Shaping a nanobody against a frog caspase p20 domain

The starting design was a nanobody (VHH) of 121 residues, set against a caspase family p20 domain-containing protein from Eleutherodactylus coqui. All structures and outcomes here are a structural model's predictions, plausible but unconfirmed by experiment.

Target sequence: MDYPEKGLCVIINMEEFSKGLDRREGSDCDVKSIEGVFEIIGFTVKVLTDETCPELLNSLKKVAEEDHSKRSCFVCVIMSHGKEGKFFCSDNKSFEDDKLFDLFNGKNCRSLVGKPKVFFLQVI

Starting nanobody: QVQLQESGGGLVQAGGSLRLSCAASRSLDNVLFMNWYRQPPGMQRELVATIDSSDGTYYADSVKGRFTISRDRARNTVYLQMNSLKPEDTGVYYCNAIIPNRRRPSLNNYWGQGTQVTVSS

Residues are numbered sequentially along each chain, not by an antibody scheme, and all mutations are in the binder.

The nanobody began by covering two surfaces. On a target helix, binder Phe33 (CDR1), Tyr58 (CDR2), Ile98 (CDR3) and framework Leu47 gathered around target Val37, Phe38, Ile40 and Ile41, while framework Tyr37 and Trp111 met target Ser33. Along the target's final strand, CDR3 residues Pro105 and Leu107 made backbone hydrogen bonds to target Leu121, Gln122 and Ile124.

1. The first mutant, Thr50Phe with Ser106His, was much less likely to bind than the starting design, by the model. Thr50 in CDR2 had grazed target Val37, Ile40 and Ile41, and Ser106 in CDR3 had rested against target Gln122. Either new ring may have crowded the interface, but the mutant could not be placed reliably, so the cause stayed uncertain.

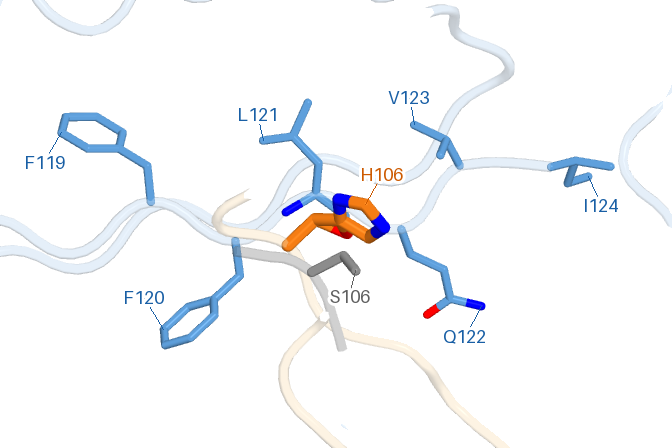
Ser106His beside target Phe119 to Ile124, with the old side chain gray, the new one orange and target residues blue. The close-ups each come from a single predicted structure, whose polar contacts are dashed; only those that persist from model to model count as bonds in the text.

2. Asn108Ile and Asn109Met, both in CDR3, raised the predicted likelihood of binding. Asn109 had hydrogen-bonded to target Asp30 and Ser33; methionine lay against both and reached target Ile34, while Ile108 found no lasting partner. Trading exposed hydrogen bonds for nonpolar contact may have helped, although other CDR3 contacts also rearranged. This became the best design so far.

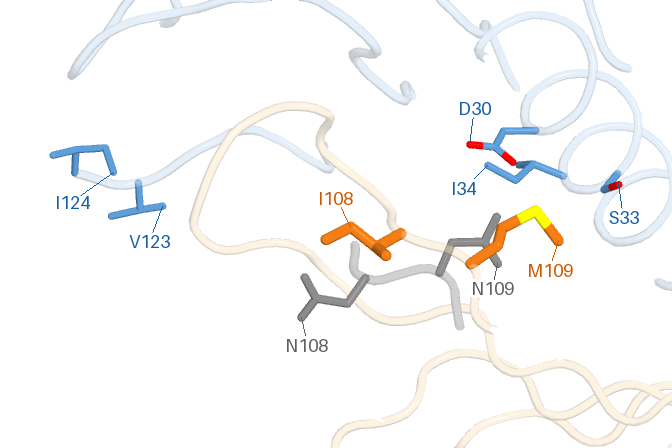
Asn109Met and Asn108Ile with target Asp30, Ser33, Ile34, Val123 and Ile124.

3. With Leu32Ile, Ile98Lys and Arg104Asn, binding became far less likely in the model, which found no dependable placement. Binder Leu32 had touched target Phe120, Ile98 had covered target Ile34 and Val37, and Arg104 had formed a salt bridge with target Asp97. Putting a charge against a nonpolar patch and removing a salt bridge are both plausible costs. All three mutations were dropped.

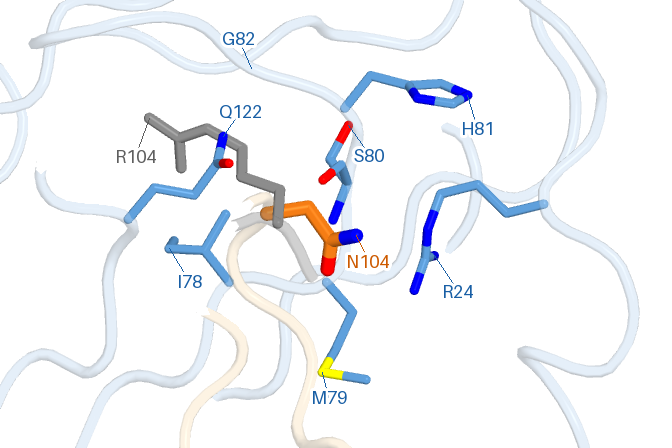
Arg104Asn, laid onto the earlier design's pose, near target Arg24, Ile78 to Gly82 and Gln122.

4. Leu32Phe plus Ser106Phe gave a mutant the model judged less likely to bind. Position 32 still met target Phe120. Ser106, however, had by now been hydrogen-bonding to the backbone of target Ile78 and Phe120, whereas phenylalanine only leaned on target Gln122. Losing that small polar side chain may have unseated the loop, and the pair was discarded.

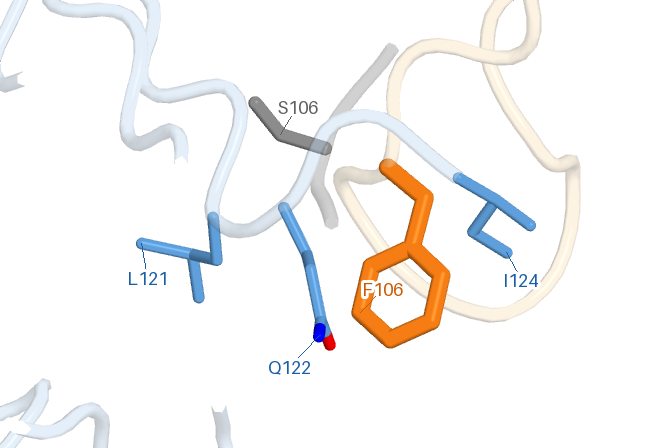
Ser106Phe with target Leu121, Gln122 and Ile124, the old binder laid onto the new pose.

5. Tyr59Leu and Pro105Arg made binding more likely, by the model, and the pose shifted. Position 59 in CDR2 only brushed target Ile40 before and after. Pro105 had been touching target Met79; arginine instead lay against target Phe101 and Leu121 and restored the backbone hydrogen bond to the latter. Its long, flexible stem can serve as nonpolar surface, which may explain the gain. Both mutations entered the best design so far.

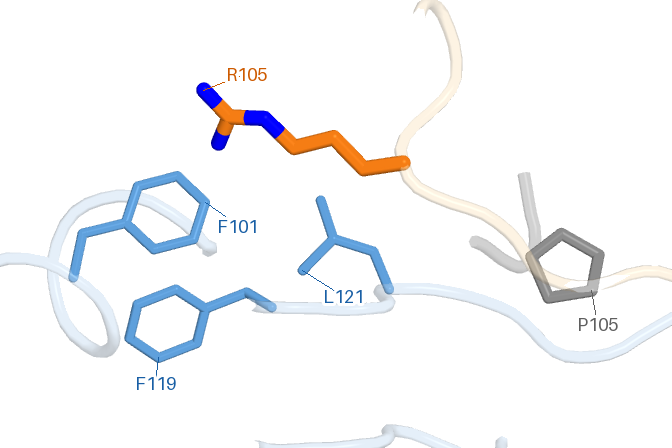
Pro105Arg with target Phe101, Phe119 and Leu121, the old binder laid onto the new pose.

6. Predicted binding became much less likely when Leu32Phe was paired with Arg105Leu. Phe32 made fuller contact with target Phe120, but the shorter Leu105 lost target Phe101 while keeping target Leu121. Lost reach may have contributed, although Leu32Phe had also appeared in an earlier losing pair. Neither was kept.

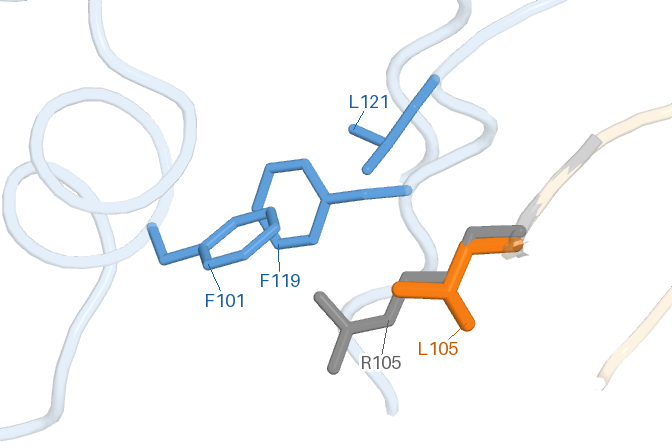
Arg105Leu with target Phe101, Phe119 and Leu121.

7. Tyr58Pro with Leu107Ile left the modelled chance of binding about the same. Proline still met target Ile40 and Ile41, and isoleucine preserved the contacts with target Phe120 and Val123 and the backbone bonds to the strand. Both sites apparently tolerated another nonpolar shape. The best design so far stood.

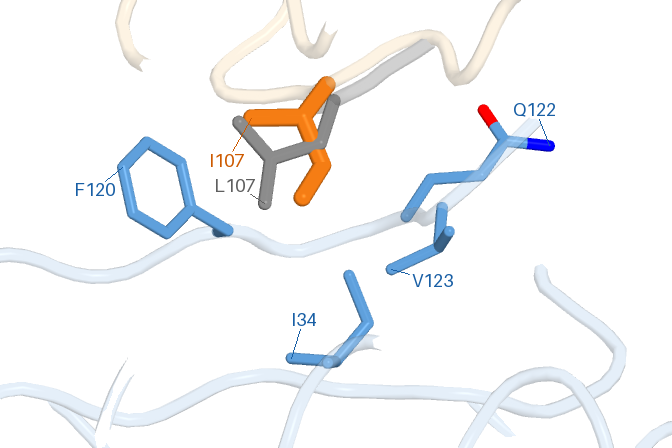
Leu107Ile with target Ile34, Phe120, Gln122 and Val123.

8. The mutant carrying Thr50Phe and Met109Glu was far less likely to bind, according to the model. Glutamate gained a hydrogen bond to target Ser33, but gave up methionine's contacts with target Ile34 and Val123 and sat near the like-charged target Asp30. Phe50 pressed onto the helix while binder Leu47 lost target Gly36 and Val37. Repulsion and crowding could each have counted, and both mutations were rejected.

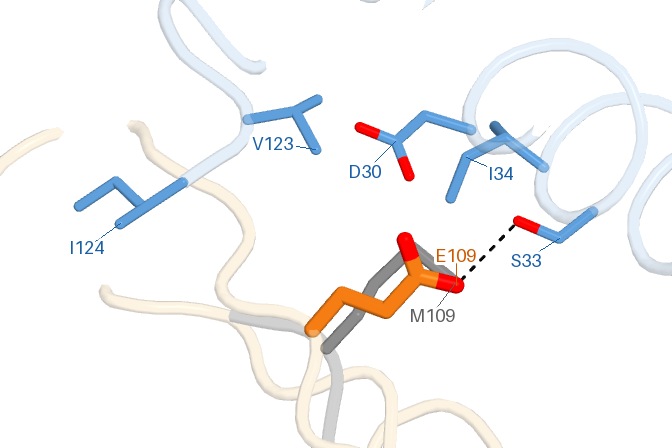
Met109Glu with target Asp30, Ser33, Ile34, Val123 and Ile124.

9. Thr50Ser and Tyr58Trp sharply lowered the predicted likelihood of binding and were set aside. Both positions lost touch with target Ile41, and binder Leu47 lost target Val37. New hydrogen bonds to target Ser33 apparently did not make up for poorer coverage of the nonpolar helix face.

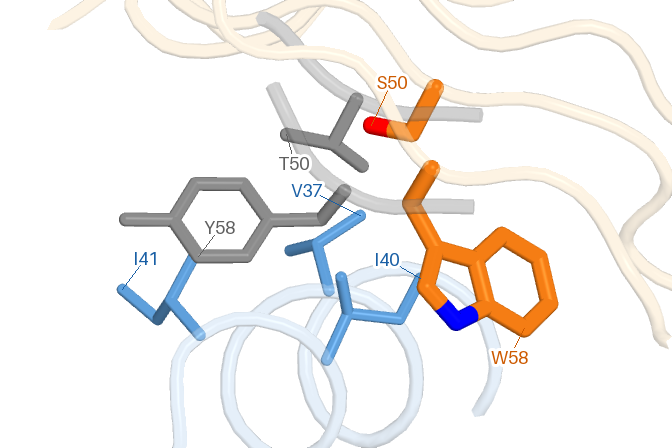
Tyr58Trp and Thr50Ser with target Val37, Ile40 and Ile41.

10. Combining Phe33Asp with Tyr58Arg left the nanobody much less likely to bind, by the model, and without a credible pose. Binder Phe33 had covered target Val37, Phe38 and Ile41, and Tyr58 had covered target Ile40 and Ile41. Two aromatic rings became charged groups facing hydrophobic surface, where shedding water is costly. The best design so far was unchanged.

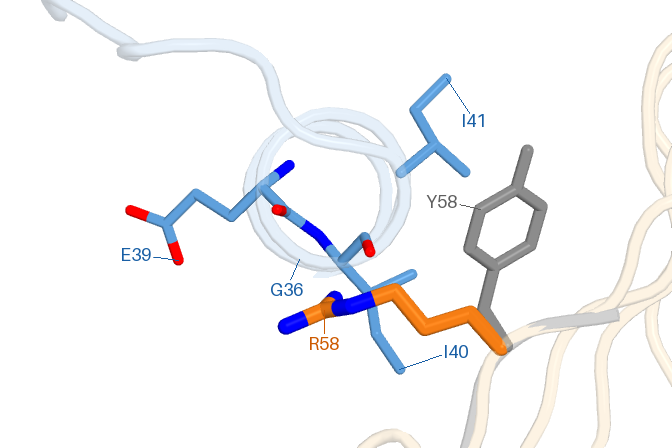
Tyr58Arg, laid onto the earlier design's pose, near target Gly36, Glu39, Ile40 and Ile41.

11. Tyr58Arg with Ile108Ala was about as likely to bind as the best design so far, in the model's view, and did not replace it. Arginine still lay against target Ile40 and Ile41, presumably through its stem, and alanine still touched target Ile124. Since Arg58 was tolerated here, Phe33Asp was probably the main liability in the preceding mutant.

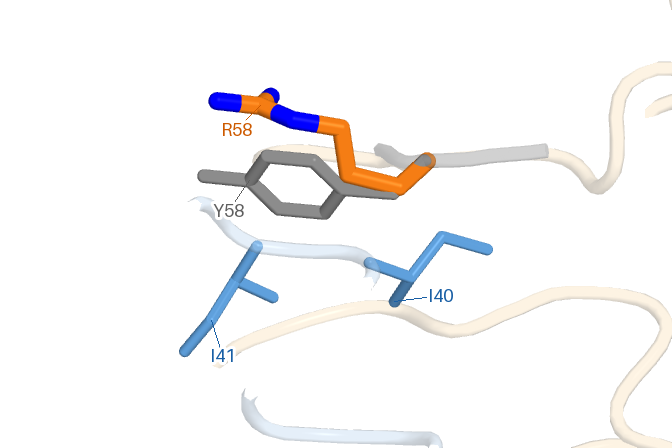
Tyr58Arg with target Ile40 and Ile41.

12. The model found binding more likely with Asp55Gly, Ile98Met and Ser106Thr. Ile98 had come to only skim target Ile34 and Val37, and the longer methionine settled against both. Thr106 kept serine's contact with target Gln122, position 55 in CDR2 stayed clear of the target, and binder Met109 regained target Asp30. Better filling at position 98 is a reasonable but unisolated explanation. All three were carried forward.

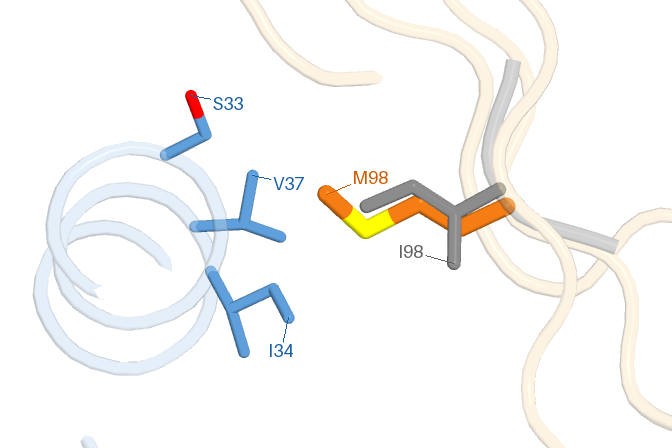
Ile98Met with target Ser33, Ile34 and Val37.

13. Thr50Asp together with Leu59Lys made predicted binding far less likely. Aspartate lost the light contact with target Ile41 and placed a charge beside target Val37 and Ile40, with no evident partner to offset it. Lysine let go of target Ile40. The stranded aspartate may have been the greater cost; neither mutation was retained.

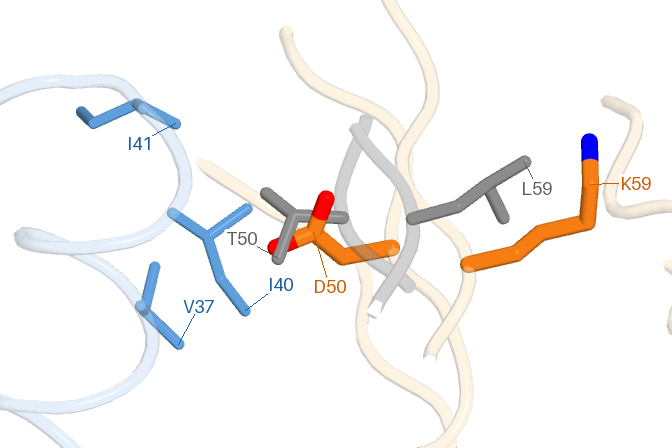
Thr50Asp and Leu59Lys with target Val37, Ile40 and Ile41.

14. Tyr58Leu and Arg105Tyr yielded a mutant less likely to bind, by the model, and were dropped. Leucine kept target Ile40 and Ile41, while tyrosine kept target Phe101 and Leu121 and added a backbone bond to target Gln122. These contacts did not explain the decline, but suggested that reaching target Phe101 was not sufficient.

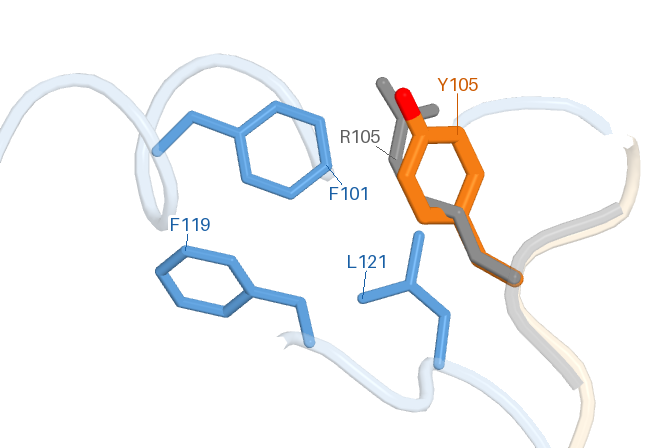
Arg105Tyr with target Phe101, Phe119 and Leu121.

15. After Leu32Val and Thr50Asn, the modelled likelihood of binding fell steeply. Valine lost the slight contact with target Phe120, asparagine grazed the same helix residues as threonine, and binder Phe33 lost target Phe38. Despite new CDR3 contacts, the hydrophobic cluster may have loosened. The pair was discarded.

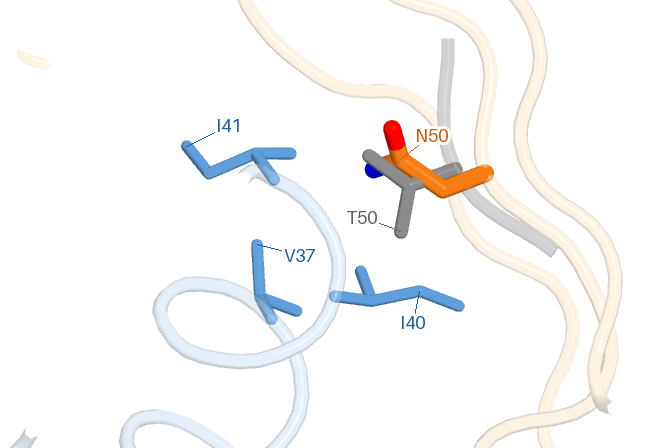
Thr50Asn with target Val37, Ile40 and Ile41.

16. Leu59His with Leu107Phe was less likely to bind, by the model, and was not adopted. Histidine brushed target Ile40 as leucine had. Phe107 kept target Phe120 and the backbone bonds while adding target Ile34 and Val123. Extra contact thus brought no benefit to this pair, for reasons the structure left unclear.

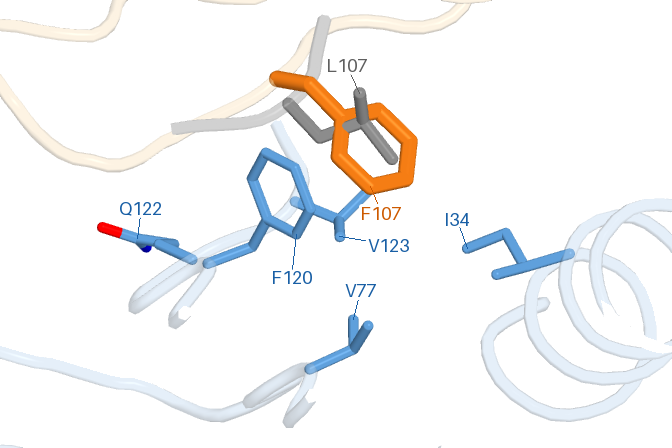
Leu107Phe with target Ile34, Val77, Phe120, Gln122 and Val123.

The best design overall was mutant 12, carrying Asp55Gly, Tyr59Leu, Ile98Met, Pro105Arg, Ser106Thr, Asn108Ile and Asn109Met. By the model, it was far more likely to bind than the starting design, and its interface was predicted with confidence.

Final nanobody: QVQLQESGGGLVQAGGSLRLSCAASRSLDNVLFMNWYRQPPGMQRELVATIDSSGGTYLADSVKGRFTISRDRARNTVYLQMNSLKPEDTGVYYCNAMIPNRRRRTLIMYWGQGTQVTVSS

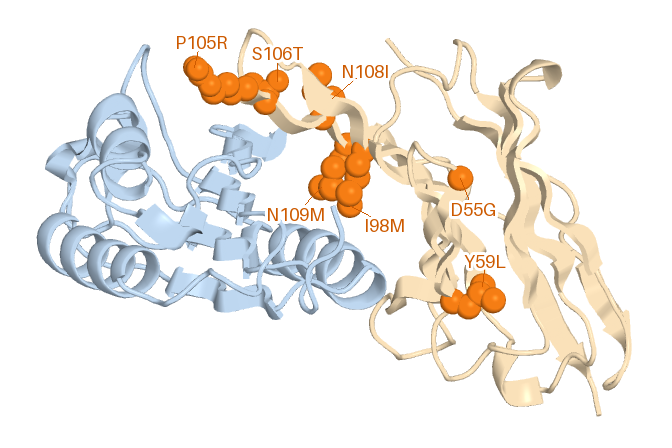
The final complex, with the target pale blue, the binder pale orange and side chains that differ from the start as orange spheres.

The predictions favor nonpolar cover for the target helix: binder Phe33 and Leu47 around target Val37, methionines at 98 and 109 reaching target Ile34, and framework Tyr37 and Trp111 beside target Ser33. Position 58 accepted tyrosine, proline or arginine against target Ile40 and Ile41. Along the target strand, they favor CDR3 backbone pairing, with arginine at 105, a small hydroxyl-bearing residue at 106, and leucine or isoleucine at 107.

They disfavor acidic residues at binder positions 33, 50 and 109, lysine at 98, and rings at 106. Binder Leu32 and Thr50 seem best left alone, since every mutant altering either fared worse despite their light contacts. Because mutations always came in groups, each of these preferences remains an inference.